# Shaping a nanobody against a YopX family protein

A phenylalanine, the last residue of the target chain, lies among the nanobody's framework and loop side chains. The target is a YopX family protein from an unclassified Clostridium, possibly a single domain of it.

Target sequence: MREIKFRVRNFETNKFEDLSNIIITIDGTGLEIYKNDGMVIDNYEINQYTNINDINGIELYEGDIVKCRECNITCKIIFSEGAMYMLEWNDNKWGNNEKHYYGLRAFTLEKVGDIYNNSDLLF

Starting nanobody: QVQLVESGGRLVQTGGSLRLSCAASGDTSGIDTMGWFRQAPGKEREFVAAILLRSGRTYYADSVAGRFTISRDNAKNTVALQMNSLKPEDTAIYYCAAIAILRNAKVDYYWGQGTQVTVSS

Predicted complex (target, then binder):
């Protein structure tokens, strides 16, 4: 069975929430997130678990930054318009935003961070 | 869209100091990190310094550590690079760069036009 897991980045606190301290609700009107004390979290981003782990067994989420061992590049994990998780590598040397895409299983991956805490790695 | 404009590049003598500035304009609400890259003739663009705007945490390339200081003014969306003890090896076009973190885990990259720094012997 596919595991359904999320993580929540709270932009008010600039931290990932501890999942034991929040409730995520989904109904016909959308998604809402509460802390256990009843406080609404309304400035956030949610990332889904890809069902792929890195070489060290670390769960990989949308928005993680990984090193591709075979190609020695640093990528971020995205959810593409084709309804799949992919690696995105962006060559910014010339300011042209040339983007390259690879499948998550194309390479051996090592998590090195995420886009919220380690955006400097995407330079 | 975000626009980055550098200023302050000029000719200086070895051992001199120079301050570069970069101003961000447009839809700046998602900008998370700003920094500086440089490119010397015939070489690839290399990282110089970065600052995470929310925390103020800074990062430097080994080649400039202790000589360069990146700083921010969050009220004006401006970052500066103070360059001290300049060497001929610091001669390059210096580019301001920014990363914006957008919804759905999207990341946008922005670059300035560059400003020339020349360090004479």
């Amino acid at each position: 069975m596919r595991e359904i897991k999320f993580r929540v980045r709270n932009f008010e606190t600039n931290k990932f929430e501890d999942l034991s301290n929040i409730i995520i609700t989904i109904d016909g009107t959308g998604l809402e997130i509460y802390k256990n004390d009843g406080m609404v979290i309304d400035n956030y981003e949610i990332n889904q678990y890809t069902n792929i782990n890195d070489i060290n067994g670390i769960e990989l989420y949308e928005g993680d930054i990984v090193k591709c061992r075979e190609c020695n590049i640093t990528c971020k994990i995205i959810f593409s318009e084709g309804a799949m998780y992919m690696l995105e590598w962006n060559d910014n040397k010339w300011g042209n935003n040339e983007k390259h895409y690879y499948g998550l299983r194309a390479f051996t991956l090592e998590k090195v961070g995420d886009i919220y805490n380690n955006s400097d790695l995407l330079f | 869209q975000v626009q980055l404009v550098e200023s302050g590049g000029r000719l200086v003598q070895t051992g001199g100091s120079l301050r570069l500035s970069c101003a961000a304009s447009g839809d700046t609400s998602g900008i998370d990190t700003m920094g500086w890259f440089r490119q010397a003739p015939g070489k690839e663009r290399e990282f110089v310094a970065a600052i995470l705007l929310r925390s103020g945490r800074t990062y430097y390339a080994d080649s400039v550590a202790g000589r360069f200081t990146i700083s921010r003014d969050n009220a004006k969306n401006t970052v500066a690079l103070q360059m001290n003890s300049l060497k001929p090896e610091d001669t390059a076009i210096y580019y301001c760069a920014a990363i914006a973190i957008l919804r759905n885990a999207k990341v946008d990259y922005y670059w300035g036009q560059g400003t020339q720094v020349t360090v004479s012997s």

All structures and outcomes here are computed, and none has been checked by experiment. Numbering runs sequentially along each chain, without an antibody scheme. Every swap is in the nanobody, and each mutant is built on and compared with the working design, the best so far.

## Mutant 1

What does Ile99Asp/Asn104Ala do in CDR3?

Prediction: Computed binding goes down, and no reliable pose emerges. Ile99 originally rests against the target's Ser119, Leu122 and Phe123, while Asn104 hydrogen-bonds through its backbone to target Glu45. Burying a charge in that greasy patch is probably costly, though neither swap is tested alone.

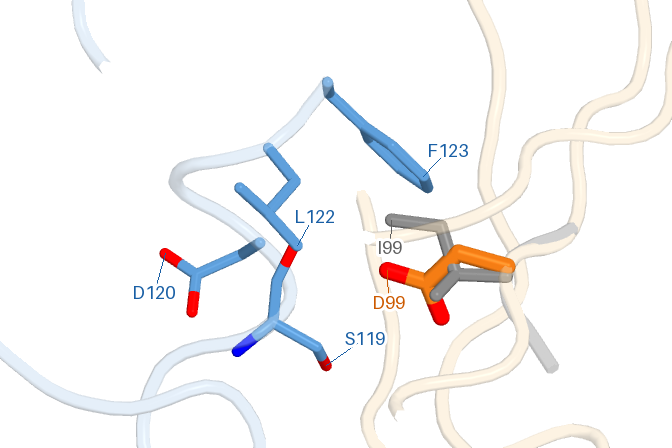
Ile99Asp, laid onto the earlier pose, near Ser119, Leu122 and Phe123, with the old side chain gray, the new one orange and target residues blue. Each close-up shows one of several predicted models, with close polar atoms joined by dashes; some don't hold up in repeat predictions, and the text doesn't count them.

## Mutant 2

How does Tyr109Leu, in CDR3, fare?

Prediction: It is expected to hurt. The tyrosine lies against the target's Asn90, Asn92 and Leu122, with a backbone hydrogen bond to Asn97. With leucine the pose is uncertain, perhaps because a branched aliphatic group replaces a flat, polar-tipped ring poorly.

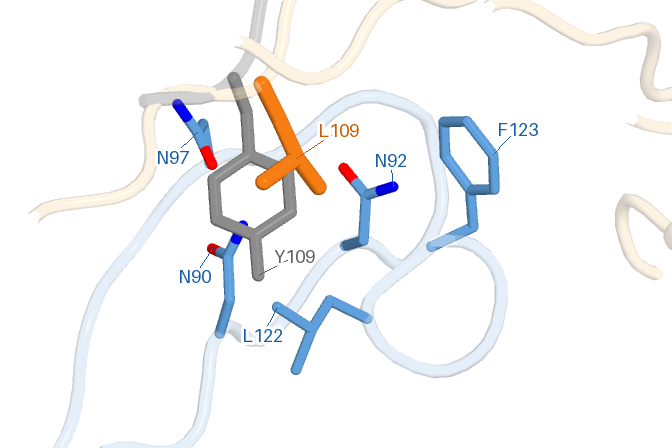
Tyr109Leu near target Asn90, Asn92, Asn97 and Leu122.

## Mutant 3

What follows from Arg54Ile/Ile99Leu?

Prediction: Computed binding goes up, and both swaps enter the working design. In CDR2, position 54 trades a hydrogen bond to the target's Phe11 backbone for contact with Asn14. Leu99 keeps hydrophobic contact with target Leu122 and Phe123 but leaves Ser119. Nanobody Arg103 also gains a salt bridge to target Glu45. Neither swap can take sole credit.

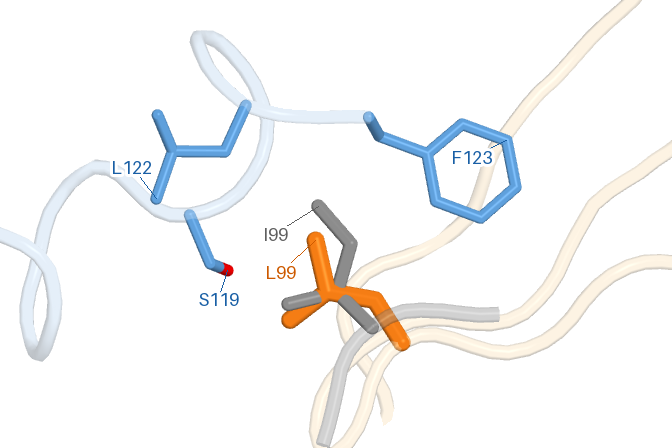
Ile99Leu beside target Ser119, Leu122 and Phe123.

## Mutant 4

What about Tyr109His?

Prediction: Computed binding holds about level, and tyrosine stays. In this working design it touches the target's Trp94 and Leu122 and hydrogen-bonds to the Leu122 backbone. Histidine loses the packing but keeps the bond. Given the leucine result, a ring that can donate a hydrogen bond may be what matters.

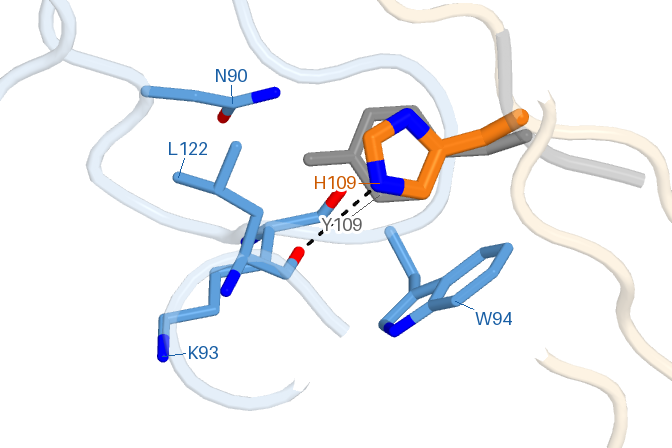
Tyr109His among target Asn90, Lys93, Trp94 and Leu122.

## Mutant 5

What is the effect of Leu99Ala?

Prediction: It is expected to hurt badly. Leucine meets the target's Leu122 and Phe123, whereas the alanine mutant finds no dependable pose. A methyl group probably leaves a hole in the hydrophobic center of the interface.

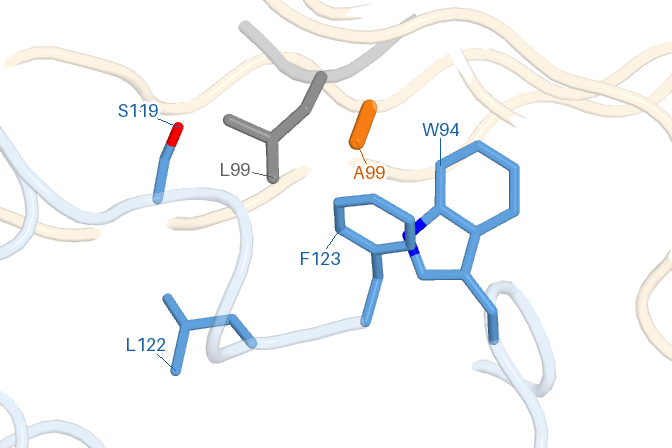
Leu99Ala near target Trp94, Leu122 and Phe123.

## Mutant 6

How does CDR3 respond to Ala105Leu?

Prediction: The swap is expected to help and is carried forward. Alanine offers only a backbone hydrogen bond to the target's Lys76. Leucine retains it and reaches target Glu62 and Gly63. Filling space beside a glycine, which has no side chain, plausibly outweighs the contacts lost elsewhere.

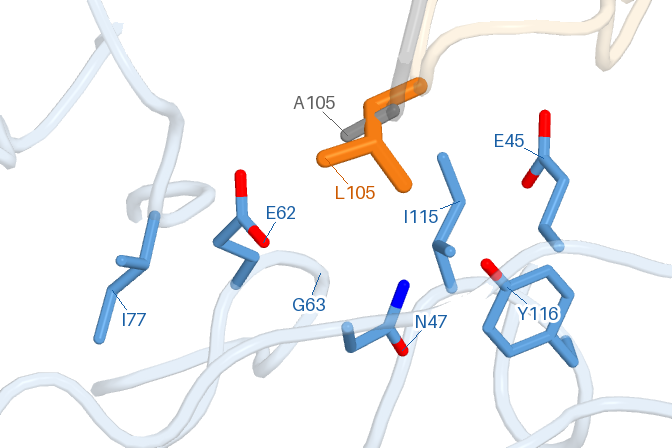
Ala105Leu near target Glu62, Gly63 and Ile115.

## Mutant 7

Does Ser55Asn matter in CDR2?

Prediction: Computed binding barely moves, so serine stays. Neither side chain makes lasting contact with the target, which likely explains the indifference.

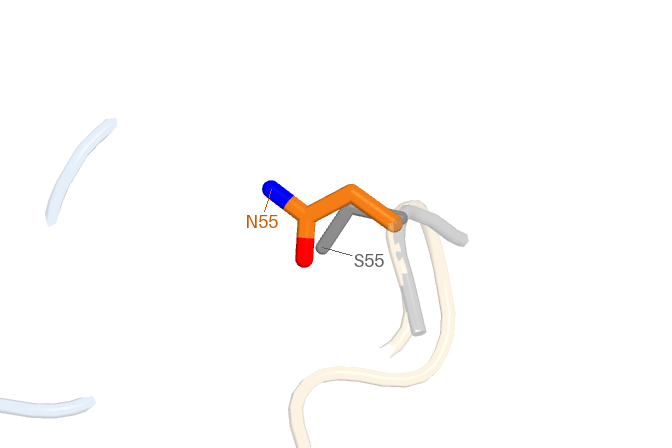
Ser55Asn, with no target residue close enough to draw.

## Mutant 8

What happens with Gly35Val in CDR1?

Prediction: Computed binding falls steeply. The glycine only grazes the target's Phe123, and with valine no trustworthy pose appears. The branched side chain may occupy room that the ring needs.

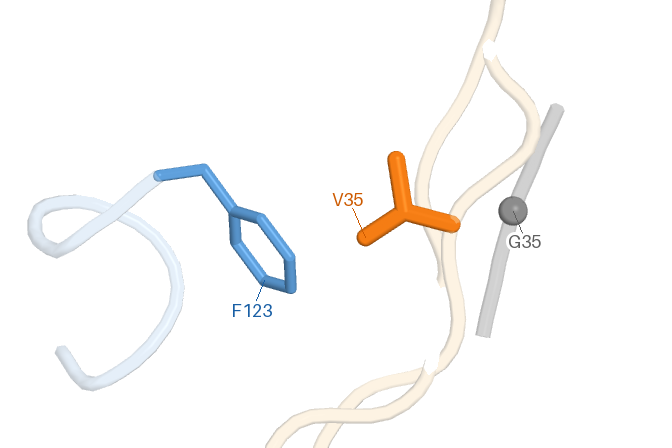
Gly35Val beside target Phe123.

## Mutant 9

How does the CDR2 pair Leu52Asn/Ser55Asn compare?

Prediction: Computed binding goes up, and both swaps are kept. Leu52 only brushes the target's Ser119 and Asp120, but Asn52 sits against Asp120 and hydrogen-bonds to it. Position 55 still has no stable contact. Since Ser55Asn alone is neutral, the gain probably comes from giving that carboxylate a polar partner.

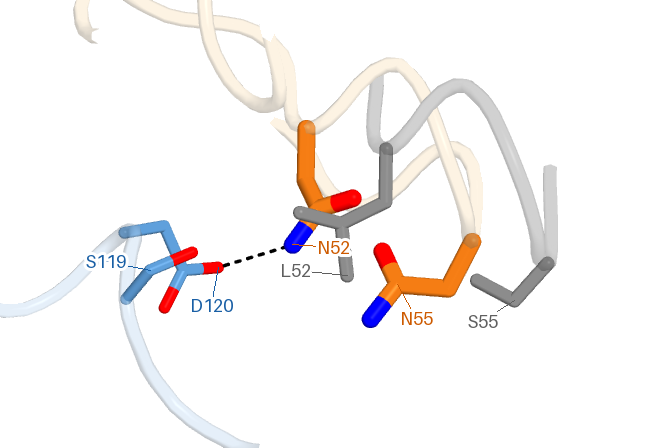
Leu52Asn/Ser55Asn near target Ser119 and Asp120.

## Mutant 10

What comes of Ala97Pro/Asn104Ile in CDR3?

Prediction: The pair is expected to hurt greatly, and the pose becomes unreliable. Before the swaps, Ala97 touches the target's Phe123 and the Asn104 backbone bonds to target Glu45. Proline could distort the strand, or isoleucine could strain the loop; their effects cannot be separated.

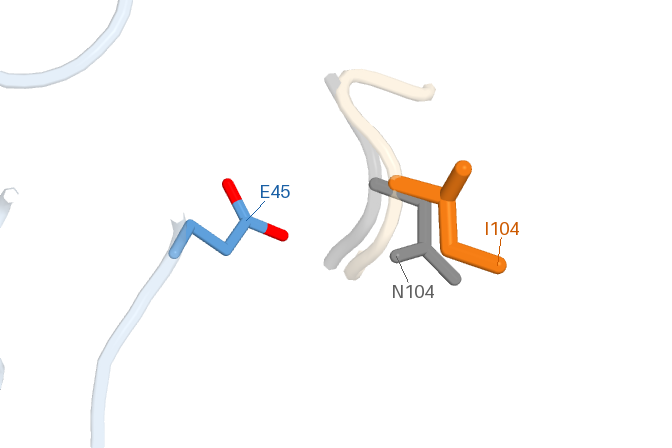
Asn104Ile beside target Glu45.

## Mutant 11

And Asn104Gln/Tyr109Ala?

Prediction: Computed binding drops sharply, with no credible pose. Asn104 again supplies the backbone bond to target Glu45, while Tyr109 contacts the target's Asn90, Asn92, Asn97 and Leu122, hydrogen-bonding to the last two. Losing the ring fits the earlier results at 109, but the glutamine may contribute.

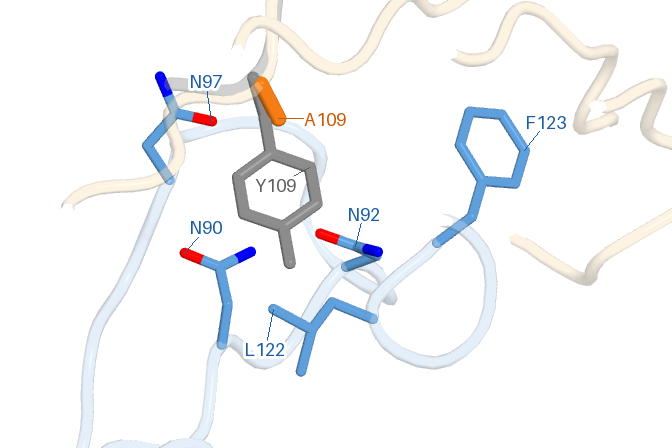
Tyr109Ala, laid onto the earlier pose, near target Asn90, Asn92, Asn97 and Leu122.

## Mutant 12

What does Arg57Asn do in CDR2?

Prediction: No real change in binding is expected, and arginine remains. Neither residue engages the target consistently, so the charge here seems dispensable.

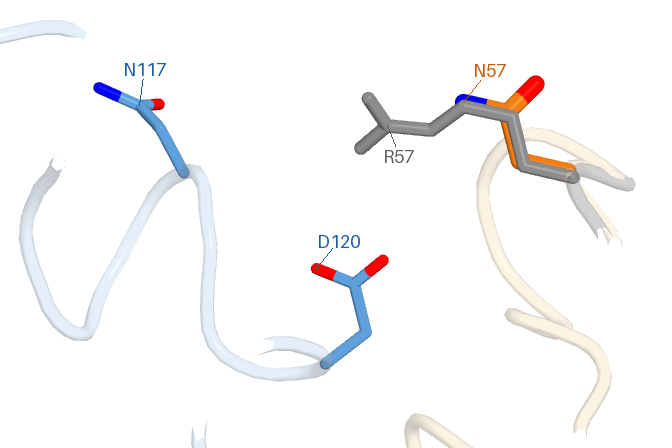
Arg57Asn near target Asn117 and Asp120.

## Mutant 13

What results from Leu99Phe/Leu105Phe?

Prediction: Computed binding goes far down. The nanobody shifts, and Phe99 meets the target's Trp94 and Phe123 instead of Leu122 and Phe123. Phe105 loses the packing with target Glu62 and Gly63 and the bond to Lys76, merely skimming Glu45, Ile78 and Phe79. One or both rings may be too bulky.

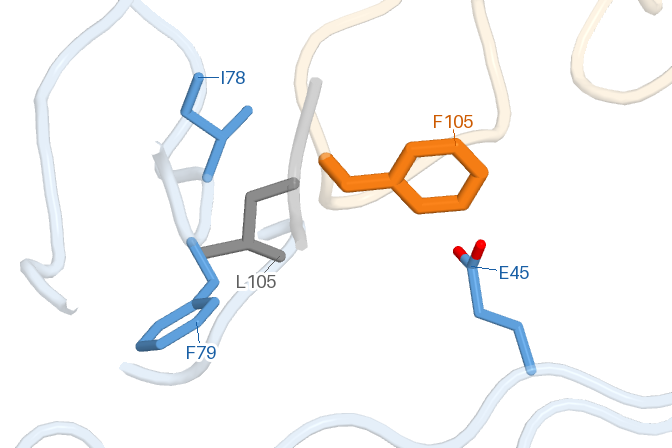
Leu105Phe near target Glu45, Ile78 and Phe79, with the old binder laid onto the new pose.

## Mutant 14

How does Leu105His fare?

Prediction: It is expected to hurt. Histidine keeps the backbone bond to the target's Lys76 and the contact with Glu62, adds a hydrogen bond to Asn47, and touches Ile115 instead of Gly63. The extra bond may not repay the cost of burying a polar ring.

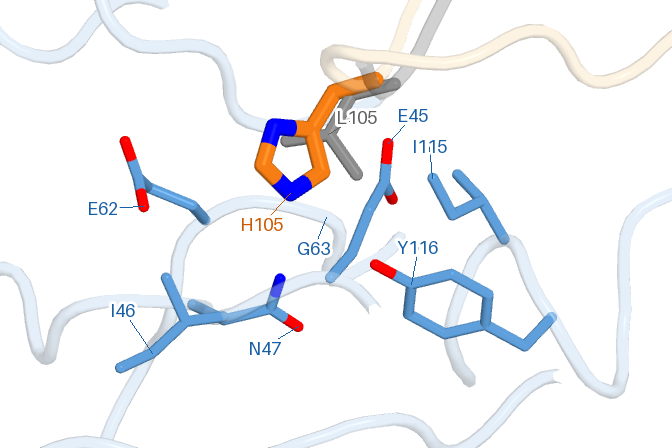
Leu105His among target Asn47, Glu62, Gly63 and Ile115.

## Mutant 15

What is the outcome of Arg57Gln/Leu105Ala?

Prediction: A large fall in binding is computed. Position 57 stays clear of the target, while Ala105 keeps the backbone bond to target Lys76 but loses Glu62 and Gly63. Nanobody Arg103 also stops packing against target Phe11 and Glu45. Undoing the leucine from mutant 6 is the likelier cause, although the glutamine is not tested alone.

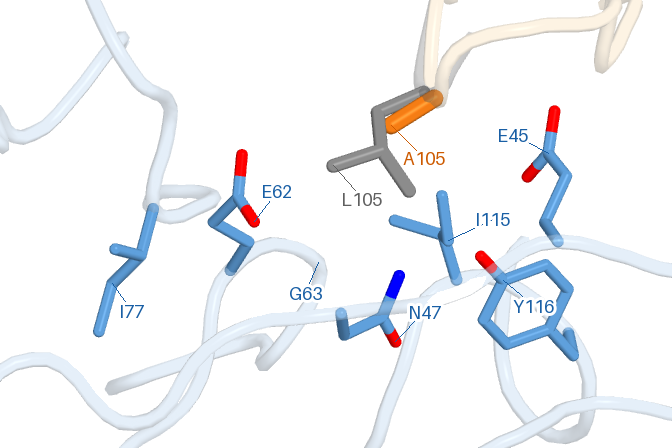
Leu105Ala near target Glu62, Gly63 and Ile115.

## Mutant 16

What does Asp32Asn/Asn104Arg do?

Prediction: The pair is expected to help, and both swaps are adopted. In CDR1, position 32 moves its hydrogen bond from the target's Ser119 to the Tyr116 backbone, and neighboring Thr33 gains bonds to target Ser119 and the Asp120 backbone. Arg104 preserves the backbone bond to target Glu45. Added positive charge may suit this acidic surface, but neither swap is isolated.

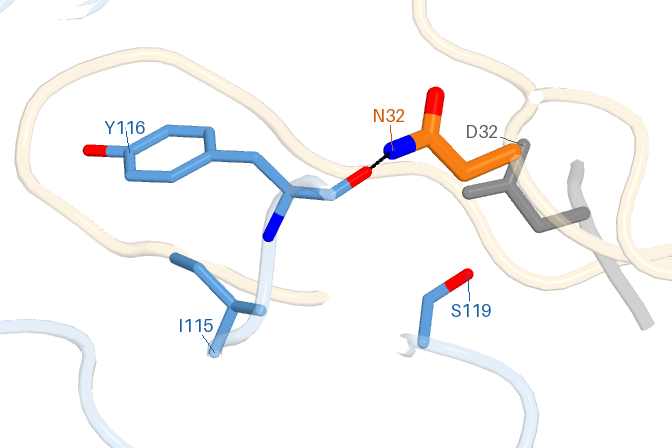
Asp32Asn near target Ile115, Tyr116 and Ser119.

## The resulting design

Mutant 16 is the best overall, with a confidently modelled interface and much better predicted binding than the start. It carries Asp32Asn/Leu52Asn/Arg54Ile/Ser55Asn/Ile99Leu/Asn104Arg/Ala105Leu.

Final nanobody: QVQLVESGGRLVQTGGSLRLSCAASGDTSGINTMGWFRQAPGKEREFVAAINLINGRTYYADSVAGRFTISRDNAKNTVALQMNSLKPEDTAIYYCAALAILRRLKVDYYWGQGTQVTVSS

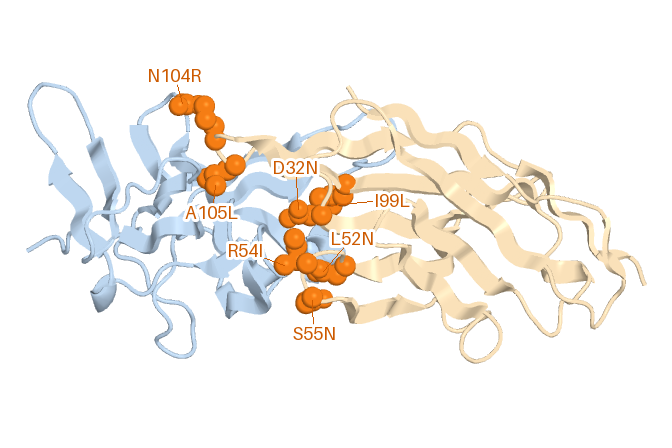
The final complex, with the target pale blue, the nanobody pale orange and side chains that differ from the start as orange spheres.

## What does this target want from a binder?

The predictions favor a snug hydrophobic pocket for the target's Phe123, lined by nanobody Thr33, Phe37, Phe47, Ala50, Ala97 and Leu99, with glycine at 35 apparently leaving room. Position 99 does best with a medium aliphatic side chain. Leucine is preferred at 105, against target Glu62 and Gly63, and tyrosine or histidine at 109, bonding to the target's Leu122 backbone.

Around target Tyr116 to Asp120, the models favor polar partners: Asn32, Thr33, Tyr59 and especially Asn52. Asn55 also bonds to the target's Asn117 backbone in the final model. Backbone bonds from 104 and 105 to target Glu45 and Lys76 persist in every working design, while position 57 seems to matter little.

The predictions argue against valine at 35, alanine at 99, alanine or histidine at 105, and leucine at 109. Aspartate or phenylalanine at 99, phenylalanine at 105, proline at 97, alanine at 109, and alanine, isoleucine or glutamine at 104 are also suspect, though each appears only in a paired swap.